The target was a Fido domain-containing protein from Halobacteria: MSDELPTAKEILATHELVEEHWDLKYRGTRVAAPRLKFKRLLRRVSESEPVYPRAAALLREIATEHYFEDGNKRTAWLTMRDYLDRHGEKPADTGETAVQVMKRIRRFDTEELAIWLVTGDLDHDKLEP

The starting binder was an antibody Fv: VH: QVQLQESGPGLVKPSETLSLTCTVSGFSDSSYLLHWVRQAPGKGLEWLGVISGGGSTYYNTPFTSRLTISVDTSKNQFSLKLSSVTAADTAVYYCARADNNVLLHWGQGTLVTVSS VL: EIVLTQSPDFQSVTPKEKVTITCRASQSVGYILHWYQQKPDQSPKLLIKHASELESGIPSRFSGSGSGTDFTLTINSLEAEDAATYYCQQRWYQPYTFGQGTKLEIK

Modelled complex:
């Protein structure tokens, strides 16, 4: 009932949906032993407390660690959305600002992303080119 | 103009199931989250759980084995069921809608007494 | 679970006085802490969100401050209608938790 974190299999399945929905040119994983890599990711994420800190960690890790040939940011977003949904939550900001944050995600640490997910607050100067 | 109204029986016998409904009106947006909170007489507020419009739930730890929160989206109705009740479950039960992750809109509350 | 400890539990106050209520979290909740007012026989009402943001329609005599573990609700010039119980709530970590409450009464 309260399955807090996705499994490695679920992250891979989410990416497969991203590949199909957007008809990605470059597909599959970029890393050896992807299930092991995701178990390690999930262990790191579990060091954060639920809910928004973990959601932010999932988002940032998947978006930035290049586990996949393509679609890492979209997979990160959908994985984070599903995690929040399992906890009866949703991100505060889902519009154009969210697109800009994802494009520049390396400029934000996990705490900043967690605050943004819960409140919509962020340092808009970090969205400048 | 947003309104939440709890309804259900005011008296429930020990070991039975407490069942409440929250009816929501005045919303134009179906993306809200609904929370249940209770308050024992003379005591503080206790968060029970949350449900999304899509039916995903999260329950407070002491209640995970006894609590069920559900939604009927065709009626804008949310339900709470708490099984195996005891006198400790006597409380005023509130439903509340979260807006920007704060509990902005609250129902009036309904007292449920658990007594033989 | 995050424990929120309010102080004081109860205070008898005179109108026009400045009243300060504190809320201490067992670990940091950033600024994701909210204050609610509950008058006798009424449901809770949101006063302050995100530690310091006054909710629309709430009198300016109410203010909030703090971040991390230490938070304060202030009523700068108490009015008789402010007799109520005040609760802090954190929503940074699930499960969400409330403080035990602070009851204010008029002398």
């Amino acid at each position: 009932m309260s399955d807090e974190l996705p499994t490695a299999k679920e992250i891979l399945a989410t990416h497969e949906l991203v590949e199909e929905h957007w008809d990605l040119k470059y597909r599959g994983t970029r890393v050896a032993a992807p299930r092991l890599k995701f178990k390690r990711l999930l262990r790191r994420v579990s060091e954060s407390e639920p809910v928004y800190p973990r959601a932010a960690a999932l988002l940032r890790e998947i978006a930035t660690e290049h586990y996949f040939e393509d679609g890492n940011k979209r997979t990160a977003w959908l994985t984070m959305r599903d995690y929040l949904d399992r906890h009866g939550e949703k991100p505060a900001d889902t519009g154009e600002t969210a697109v800009q944050v994802m494009k520049r995600i390396r400029r934000f640490d996990t705490e900043e992303l967690a605050i943004w997910l819960v409140t919509g607050d962020l340092d808009h100067d970090k969205l400048e080119p | 103009q947003v309104q939440l109204q709890e309804s259900g029986p005011g008296l429930v016998k020990p070991s039975e199931t407490l069942s409440l409904t929250c009816t929501v009106s005045g919303f134009s947006d179906s993306s809200y989250l609904l929370h249940w909170v209770r308050q024992a007489p003379g005591k503080g507020l206790e968060w029970l759980g949350v449900i999304s419009g899509g039916g995903s739930t999260y329950y407070n730890t002491p209640f995970t084995s006894r609590l069920t929160i559900s939604v009927d989206t065709s009626k804008n109705q949310f339900s709470l069921k708490l099984s195996s009740v005891t006198a400790a479950d006597t409380a005023v039960y509130y439903c509340a809608r979260a807006d920007n992750n704060v509990l902005l809109h609250w129902g009036q509350g309904t007292l449920v007494t658990v007594s033989s | 679970e995050i424990v929120l400890t309010q102080s004081p539990d109860f205070q008898s106050v005179t109108p026009k006085e400045k009243v300060t209520i504190t809320c201490r979290a067992s670990q940091s909740v950033g600024y994701i802490l909210h204050w609610y007012q509950q008058k006798p026989d009424q449901s809770p009402k949101l006063l302050i969100k995100h530690a310091s943001e006054l909710e629309s329609g709430i009198p300016s005599r109410f203010s909030g401050s703090g971040s991390g573990t230490d938070f304060t609700l202030t009523i700068n010039s108490l009015e008789a209608e402010d007799a109520a119980t005040y609760y802090c709530q954190q929503r940074w970590y699930q499960p969400y938790t409330f403080g035990q409450g602070t009851k204010l009464e008029i002398k």

The site combined helical and loop residues. The light chain covered the target stretch from Glu49 to Pro53 and a largely nonpolar helical patch around Ile115, Val118 and Thr119. The heavy chain lay mainly against target Asp85 to Glu89, where a helix runs into a loop, and both chains met at Glu89. Residues are numbered sequentially along each chain, not by an antibody scheme. All structures and all effects on binding were computed rather than measured.

The first variant carried light-chain Tyr93His in CDR-L3, where the tyrosine had rested against target Glu49. Introduced into the binder, the swap gave a predicted affinity below that of the start, which remained the running best. The variant could not be placed reliably on the target, so no contacts were available to explain the loss.

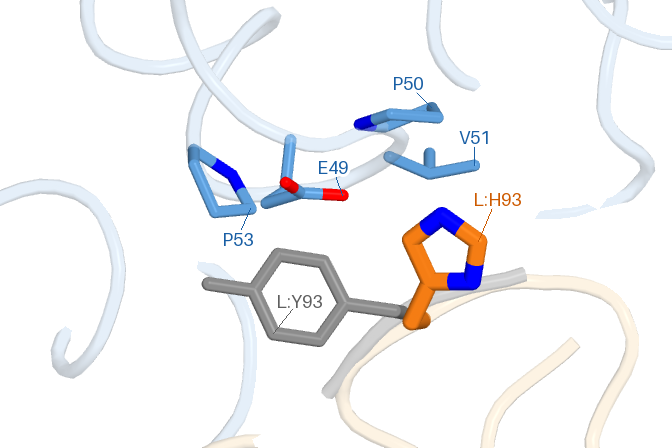
Light-chain Tyr93His, with the old side chain in gray, the new one in orange, and target Glu49, Pro50, Val51 and Pro53 in blue. Each close-up shows one of several predicted models, with close polar atoms joined by dashes; only those that persist from model to model count as bonds in the text.

Heavy-chain Ser56Tyr changed a CDR-H2 serine that had touched and hydrogen-bonded to target Asp85. The predicted outcome for binding was a decline. No trustworthy binding geometry emerged, but a bulky ring may have been unable to put its hydroxyl where the short serine met the carboxylate.

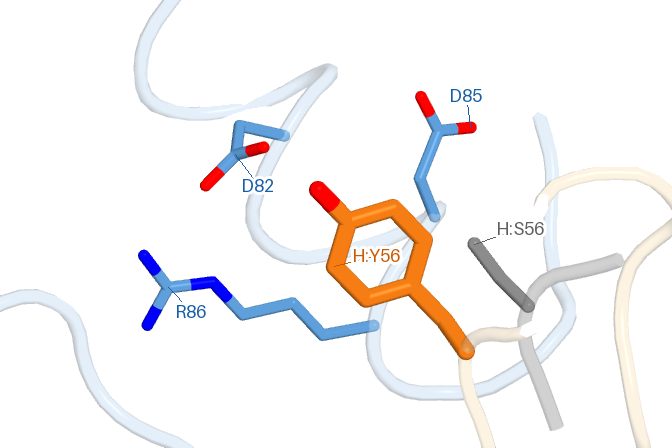
Heavy-chain Ser56Tyr beside target Asp82, Asp85 and Arg86.

Light-chain Tyr31Asp replaced a CDR-L1 tyrosine that had lain on target Ile115 and Thr119 and hydrogen-bonded to Asp121. The computed verdict was a large loss, and the variant's position on the target was uncertain. The swap probably cost twice, taking a ring off the helical patch and bringing a negative charge toward target Asp121, which already had light-chain Glu53 nearby.

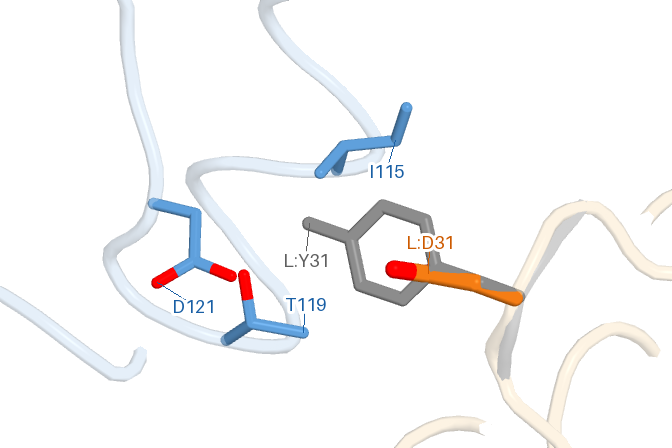
Light-chain Tyr31Asp, laid onto the earlier design's pose, with target Ile115, Thr119 and Asp121.

Heavy-chain Leu33Arg altered CDR-H1, where leucine had sat against target Gly88 and Glu89. Owing to this swap, the modelled complex strengthened, and the variant became the running best. Arginine kept both contacts, hydrogen-bonded to the backbone of both residues and reached target Lys90. Its long polar side chain seemed to suit the exposed loop backbone, to which a leucine side chain cannot hydrogen-bond. That apparently outweighed the packing lost between heavy-chain Val50 and target Gly88, and between light-chain Tyr96 and target Glu89.

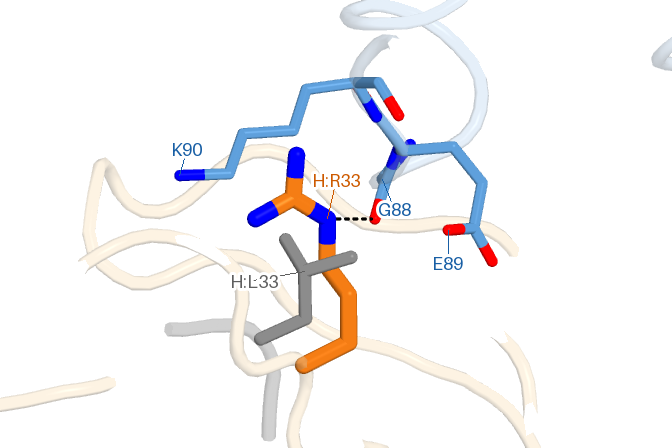
Heavy-chain Leu33Arg with target Gly88, Glu89 and Lys90.

On that background, light-chain Tyr96Met removed a CDR-L3 tyrosine that still hydrogen-bonded to target Glu89. The swap was predicted to weaken binding greatly, and it yielded no dependable model of the complex. Methionine has neither the hydroxyl nor the rigid ring, and both may have mattered.

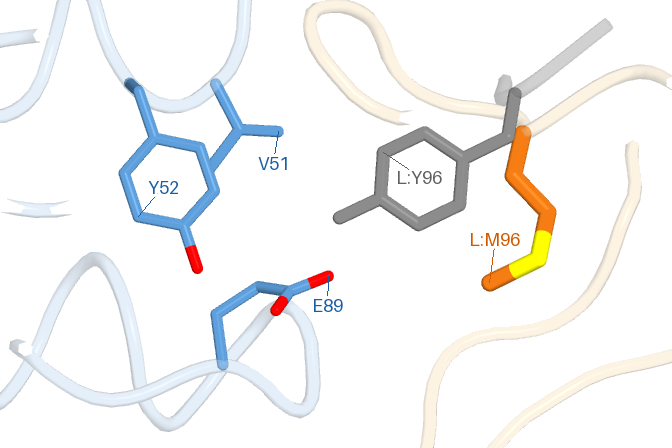
Light-chain Tyr96Met near target Val51, Tyr52 and Glu89.

Heavy-chain Asn101Asp put a charge on a CDR-H3 residue that had touched target Val118. Against this target the swap was predicted to be favorable, and it joined heavy-chain Arg33 in the running best. Aspartate touched the same valine, so the contacts did not explain the gain. Since the two side chains are almost the same shape, an electrostatic effect or a shift in loop conformation was plausible.

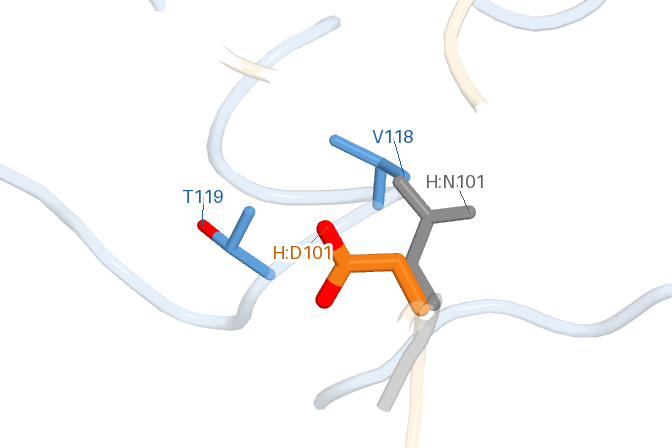
Heavy-chain Asn101Asp with target Val118 and Thr119.

Heavy-chain Arg33Gln replaced the arginine, which in the current model lay along target Glu89 and Lys90, forming a salt bridge with the first while close to the like charge of the second. With glutamine introduced, predicted affinity was compromised, and arginine stayed. Glutamine hydrogen-bonded to target Glu89 and the Gly88 backbone, and light-chain Gln94 gained a bond to Glu89. Neutral hydrogen bonds apparently could not make up for arginine's charge and reach.

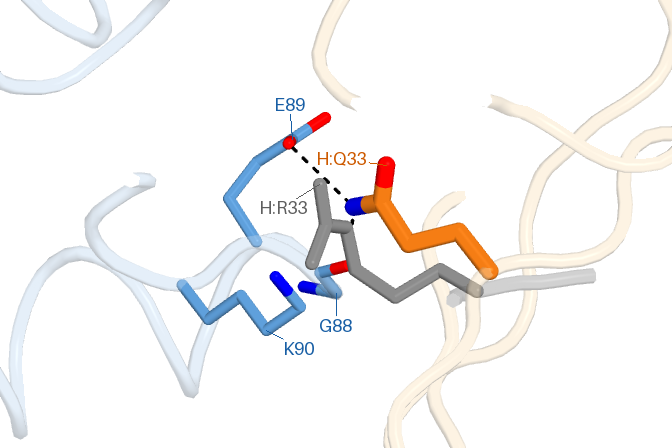
Heavy-chain Arg33Gln beside target Gly88, Glu89 and Lys90.

Light-chain Tyr96Phe deleted only the hydroxyl that had bonded to target Glu89. The expected result was a decline in binding. Phenylalanine rested against the glutamate but could not hydrogen-bond to it. The loss was smaller than methionine had caused on the earlier background, suggesting that ring and hydroxyl each contributed.

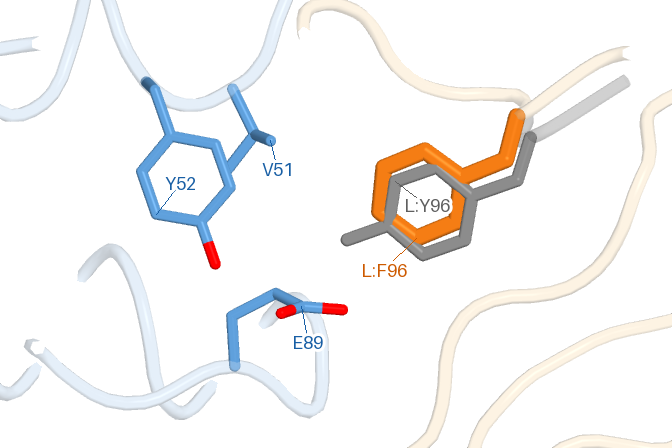
Light-chain Tyr96Phe with target Val51, Tyr52 and Glu89.

Heavy-chain Ser52Ala trimmed a CDR-H2 serine lying against target Gly88. The computed verdict was neutral, and the running best kept its serine. Alanine made the same contact, so the hydroxyl probably added little there.

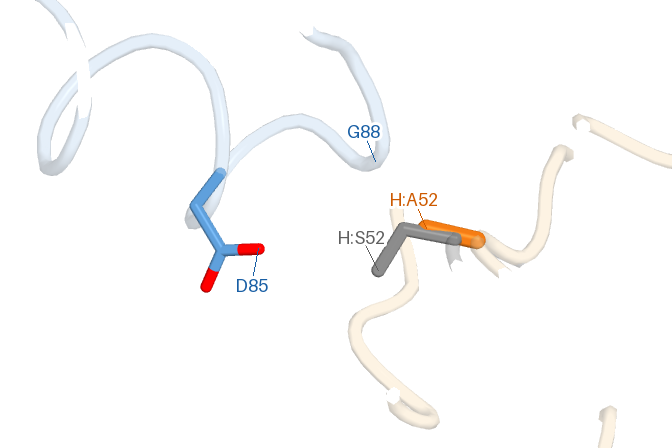
Heavy-chain Ser52Ala near target Asp85 and Gly88.

Light-chain Trp92Val shrank a CDR-L3 residue that had spanned target Tyr52, Pro53, Ala114, Ile115 and Val118. With this swap, the modelled complex weakened sharply. Valine kept only the Pro53 contact, although light-chain Ile32 gained contacts with target Ile115 and Thr119. Short and branched next to the backbone, valine seemed to surrender the tryptophan's packing without forming any new interaction of its own.

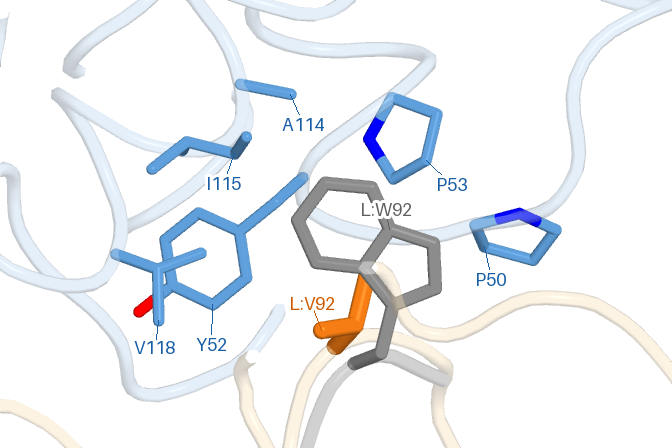
Light-chain Trp92Val among target Pro50, Tyr52, Pro53, Ala114, Ile115 and Val118.

Heavy-chain Tyr58Trp enlarged a CDR-H2 ring that had touched target Asp3 and His87 in the running best. It was predicted to leave binding about unchanged and was not carried forward. Tryptophan held on to His87 and lost Asp3, which suggested that either aromatic ring could provide the contact with the histidine.

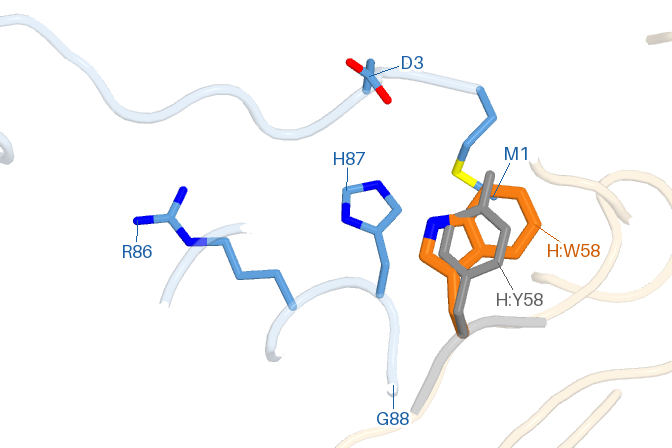
Heavy-chain Tyr58Trp with target Met1, Asp3, Arg86, His87 and Gly88.

Light-chain Gln94Lys changed a CDR-L3 glutamine that had nestled against target Val51 and His87 and hydrogen-bonded to the His87 backbone. The prediction for this pairing was strongly unfavorable. Yet lysine retained those contacts and added packing and a salt bridge with target Glu89, so the contacts alone did not account for the result. Heavy-chain Arg33 and light-chain Arg91 already paired with that glutamate, and burying another positive charge beside them may have cost more than it returned.

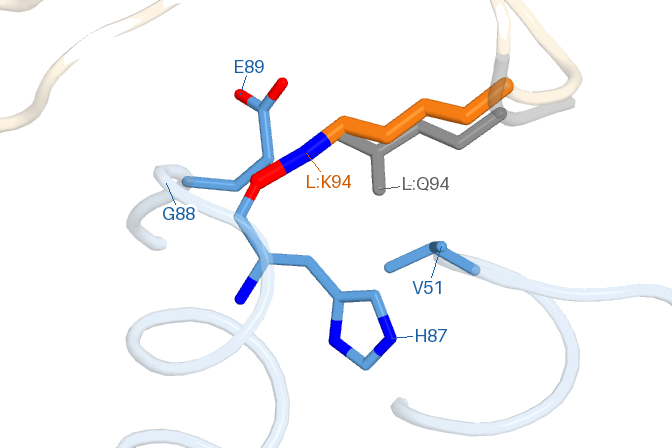
Light-chain Gln94Lys beside target Val51, His87, Gly88 and Glu89.

Heavy-chain Thr57Phe placed a ring in CDR-H2 where threonine had only grazed target Ser2 and Arg86. Predicted affinity was essentially conserved, and the running best stood. Phenylalanine merely brushed target Arg86, His87 and Gly88, while heavy-chain Ser52 lost its contact with Gly88. The position seemed too peripheral for added bulk to help.

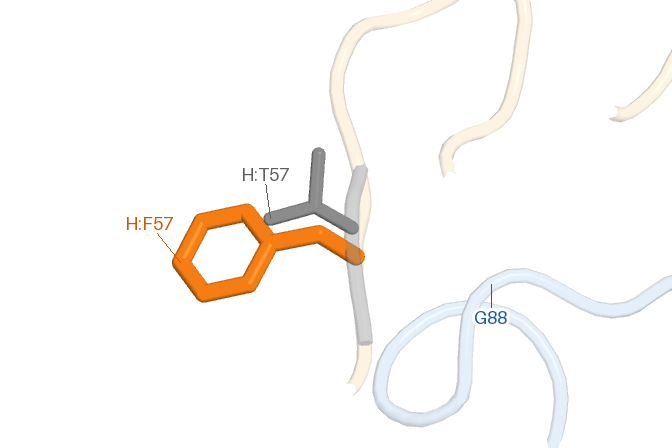
Heavy-chain Thr57Phe near target Gly88.

Heavy-chain Asp101Gln exchanged the aspartate on target Val118 for a longer, neutral side chain. The modelled outcome was a drop in binding. Glutamine still touched Val118, so again the contacts offered no explanation. Aspartate had now outranked both amides, which pointed to its negative charge, perhaps combined with its short length.

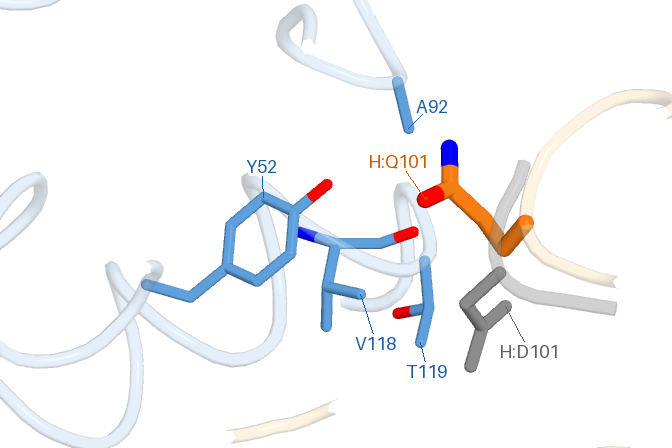
Heavy-chain Asp101Gln with target Tyr52, Ala92, Val118 and Thr119.

Light-chain Tyr93His was tried again, now alongside heavy-chain Leu33Arg/Asn101Asp, with the tyrosine still resting on target Glu49. The computed verdict was a loss. This time the contacts could be read: histidine touched Glu49 and hydrogen-bonded to the backbone of target Pro50. Its lower ranking on both backgrounds suggested that the larger tyrosine ring was worth more than the added bond.

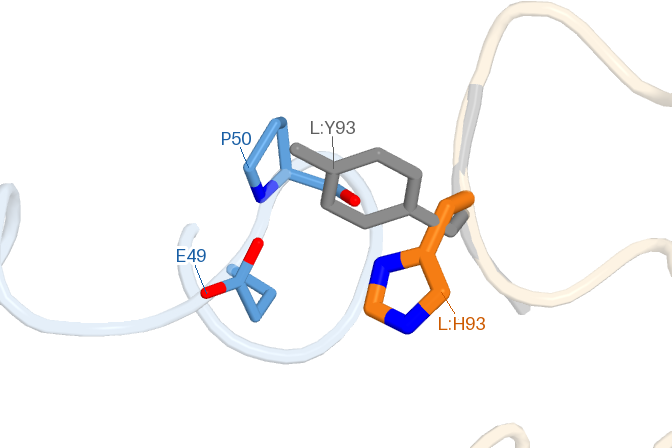
Light-chain Tyr93His beside target Glu49 and Pro50.

Heavy-chain Thr57Trp put a still larger ring in place of the threonine that skimmed target Ser2 and Arg86. The complex was predicted to hold about as before, and the swap was not kept. Like phenylalanine, tryptophan made only glancing contact with target Arg86, His87 and Gly88, and heavy-chain Ser52 again came away from Gly88. This fitted a position at the rim of the interface.

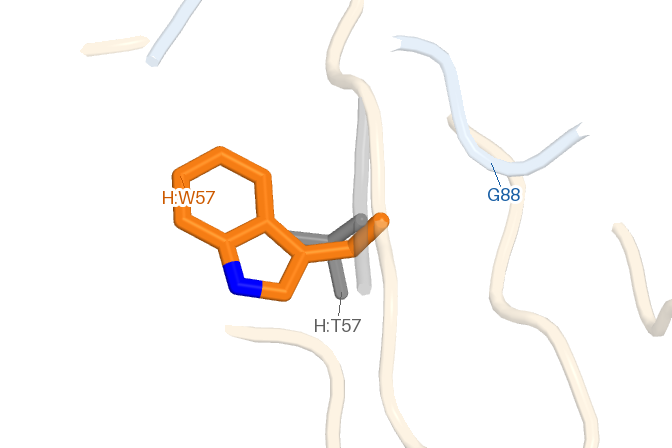
Heavy-chain Thr57Trp near target Gly88.

Light-chain Trp92Leu replaced the tryptophan that stretched from target Tyr52 and Pro53 to Ala114, Ile115 and Val118. The swap was predicted to strengthen binding, and the variant became the running best. Like valine, leucine packed only against Pro53, but its backbone also hydrogen-bonded to the backbone of target Tyr52. Leucine branches one carbon farther out, which may have let the loop settle into that pairing. Lost bulk alone therefore could not explain the valine result.

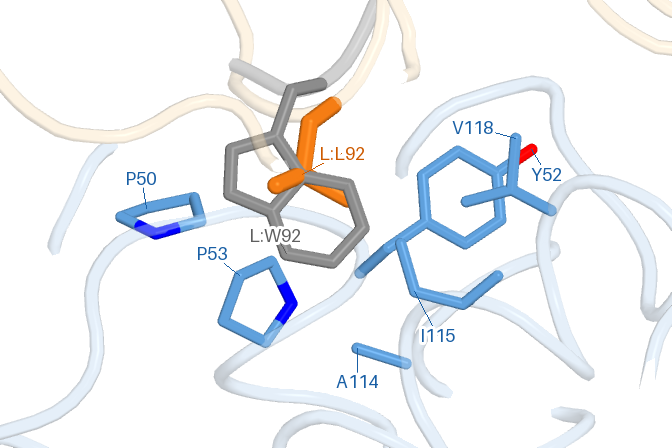
Light-chain Trp92Leu among target Pro50, Tyr52, Pro53, Ala114, Ile115 and Val118.

The best design overall combined heavy-chain Leu33Arg/Asn101Asp with light-chain Trp92Leu. Its interface was modelled with confidence, and its predicted binding ranked far above that of the start.

Its sequence was: VH: QVQLQESGPGLVKPSETLSLTCTVSGFSDSSYRLHWVRQAPGKGLEWLGVISGGGSTYYNTPFTSRLTISVDTSKNQFSLKLSSVTAADTAVYYCARADNDVLLHWGQGTLVTVSS VL: EIVLTQSPDFQSVTPKEKVTITCRASQSVGYILHWYQQKPDQSPKLLIKHASELESGIPSRFSGSGSGTDFTLTINSLEAEDAATYYCQQRLYQPYTFGQGTKLEIK

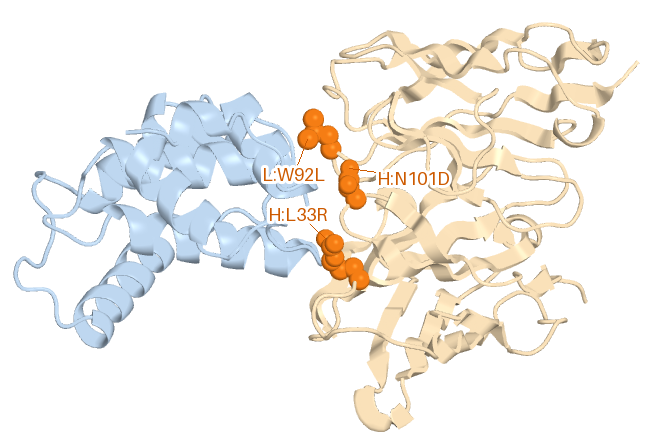
The whole final complex, with the target in pale blue, the binder in pale orange and the side chains that differ from the start as orange spheres.

Taken together, the predictions favored a binder that surrounded target Glu89 with suitable polar partners: arginines at heavy-chain 33 and light-chain 91, and a tyrosine, hydroxyl included, at light-chain 96. Along target Glu49 to Pro53, they favored light-chain Leu92, Tyr93 and Gln94, with the leucine and glutamine pairing backbone to backbone with the target. The helical patch was covered by light-chain Tyr31, which also bonded to target Asp121, together with light-chain Ile32 and His50. Light-chain positions 32, 50 and 91 were never varied, so their roles rested on modelled contacts alone. In the heavy chain, aspartate was preferred to either amide at 101, and the small serine to tyrosine at 56, opposite target Asp85.

In the light chain, the predictions argued most strongly against aspartate at 31, valine at 92, lysine at 94 and methionine at 96. They were largely indifferent to alanine at heavy-chain 52 and to larger aromatic side chains at heavy-chain 57 and 58. An extra contact did not reliably improve predicted binding: a new salt bridge accompanied a large loss at light-chain 94, while a smaller side chain with a backbone hydrogen bond gave a gain at light-chain 92.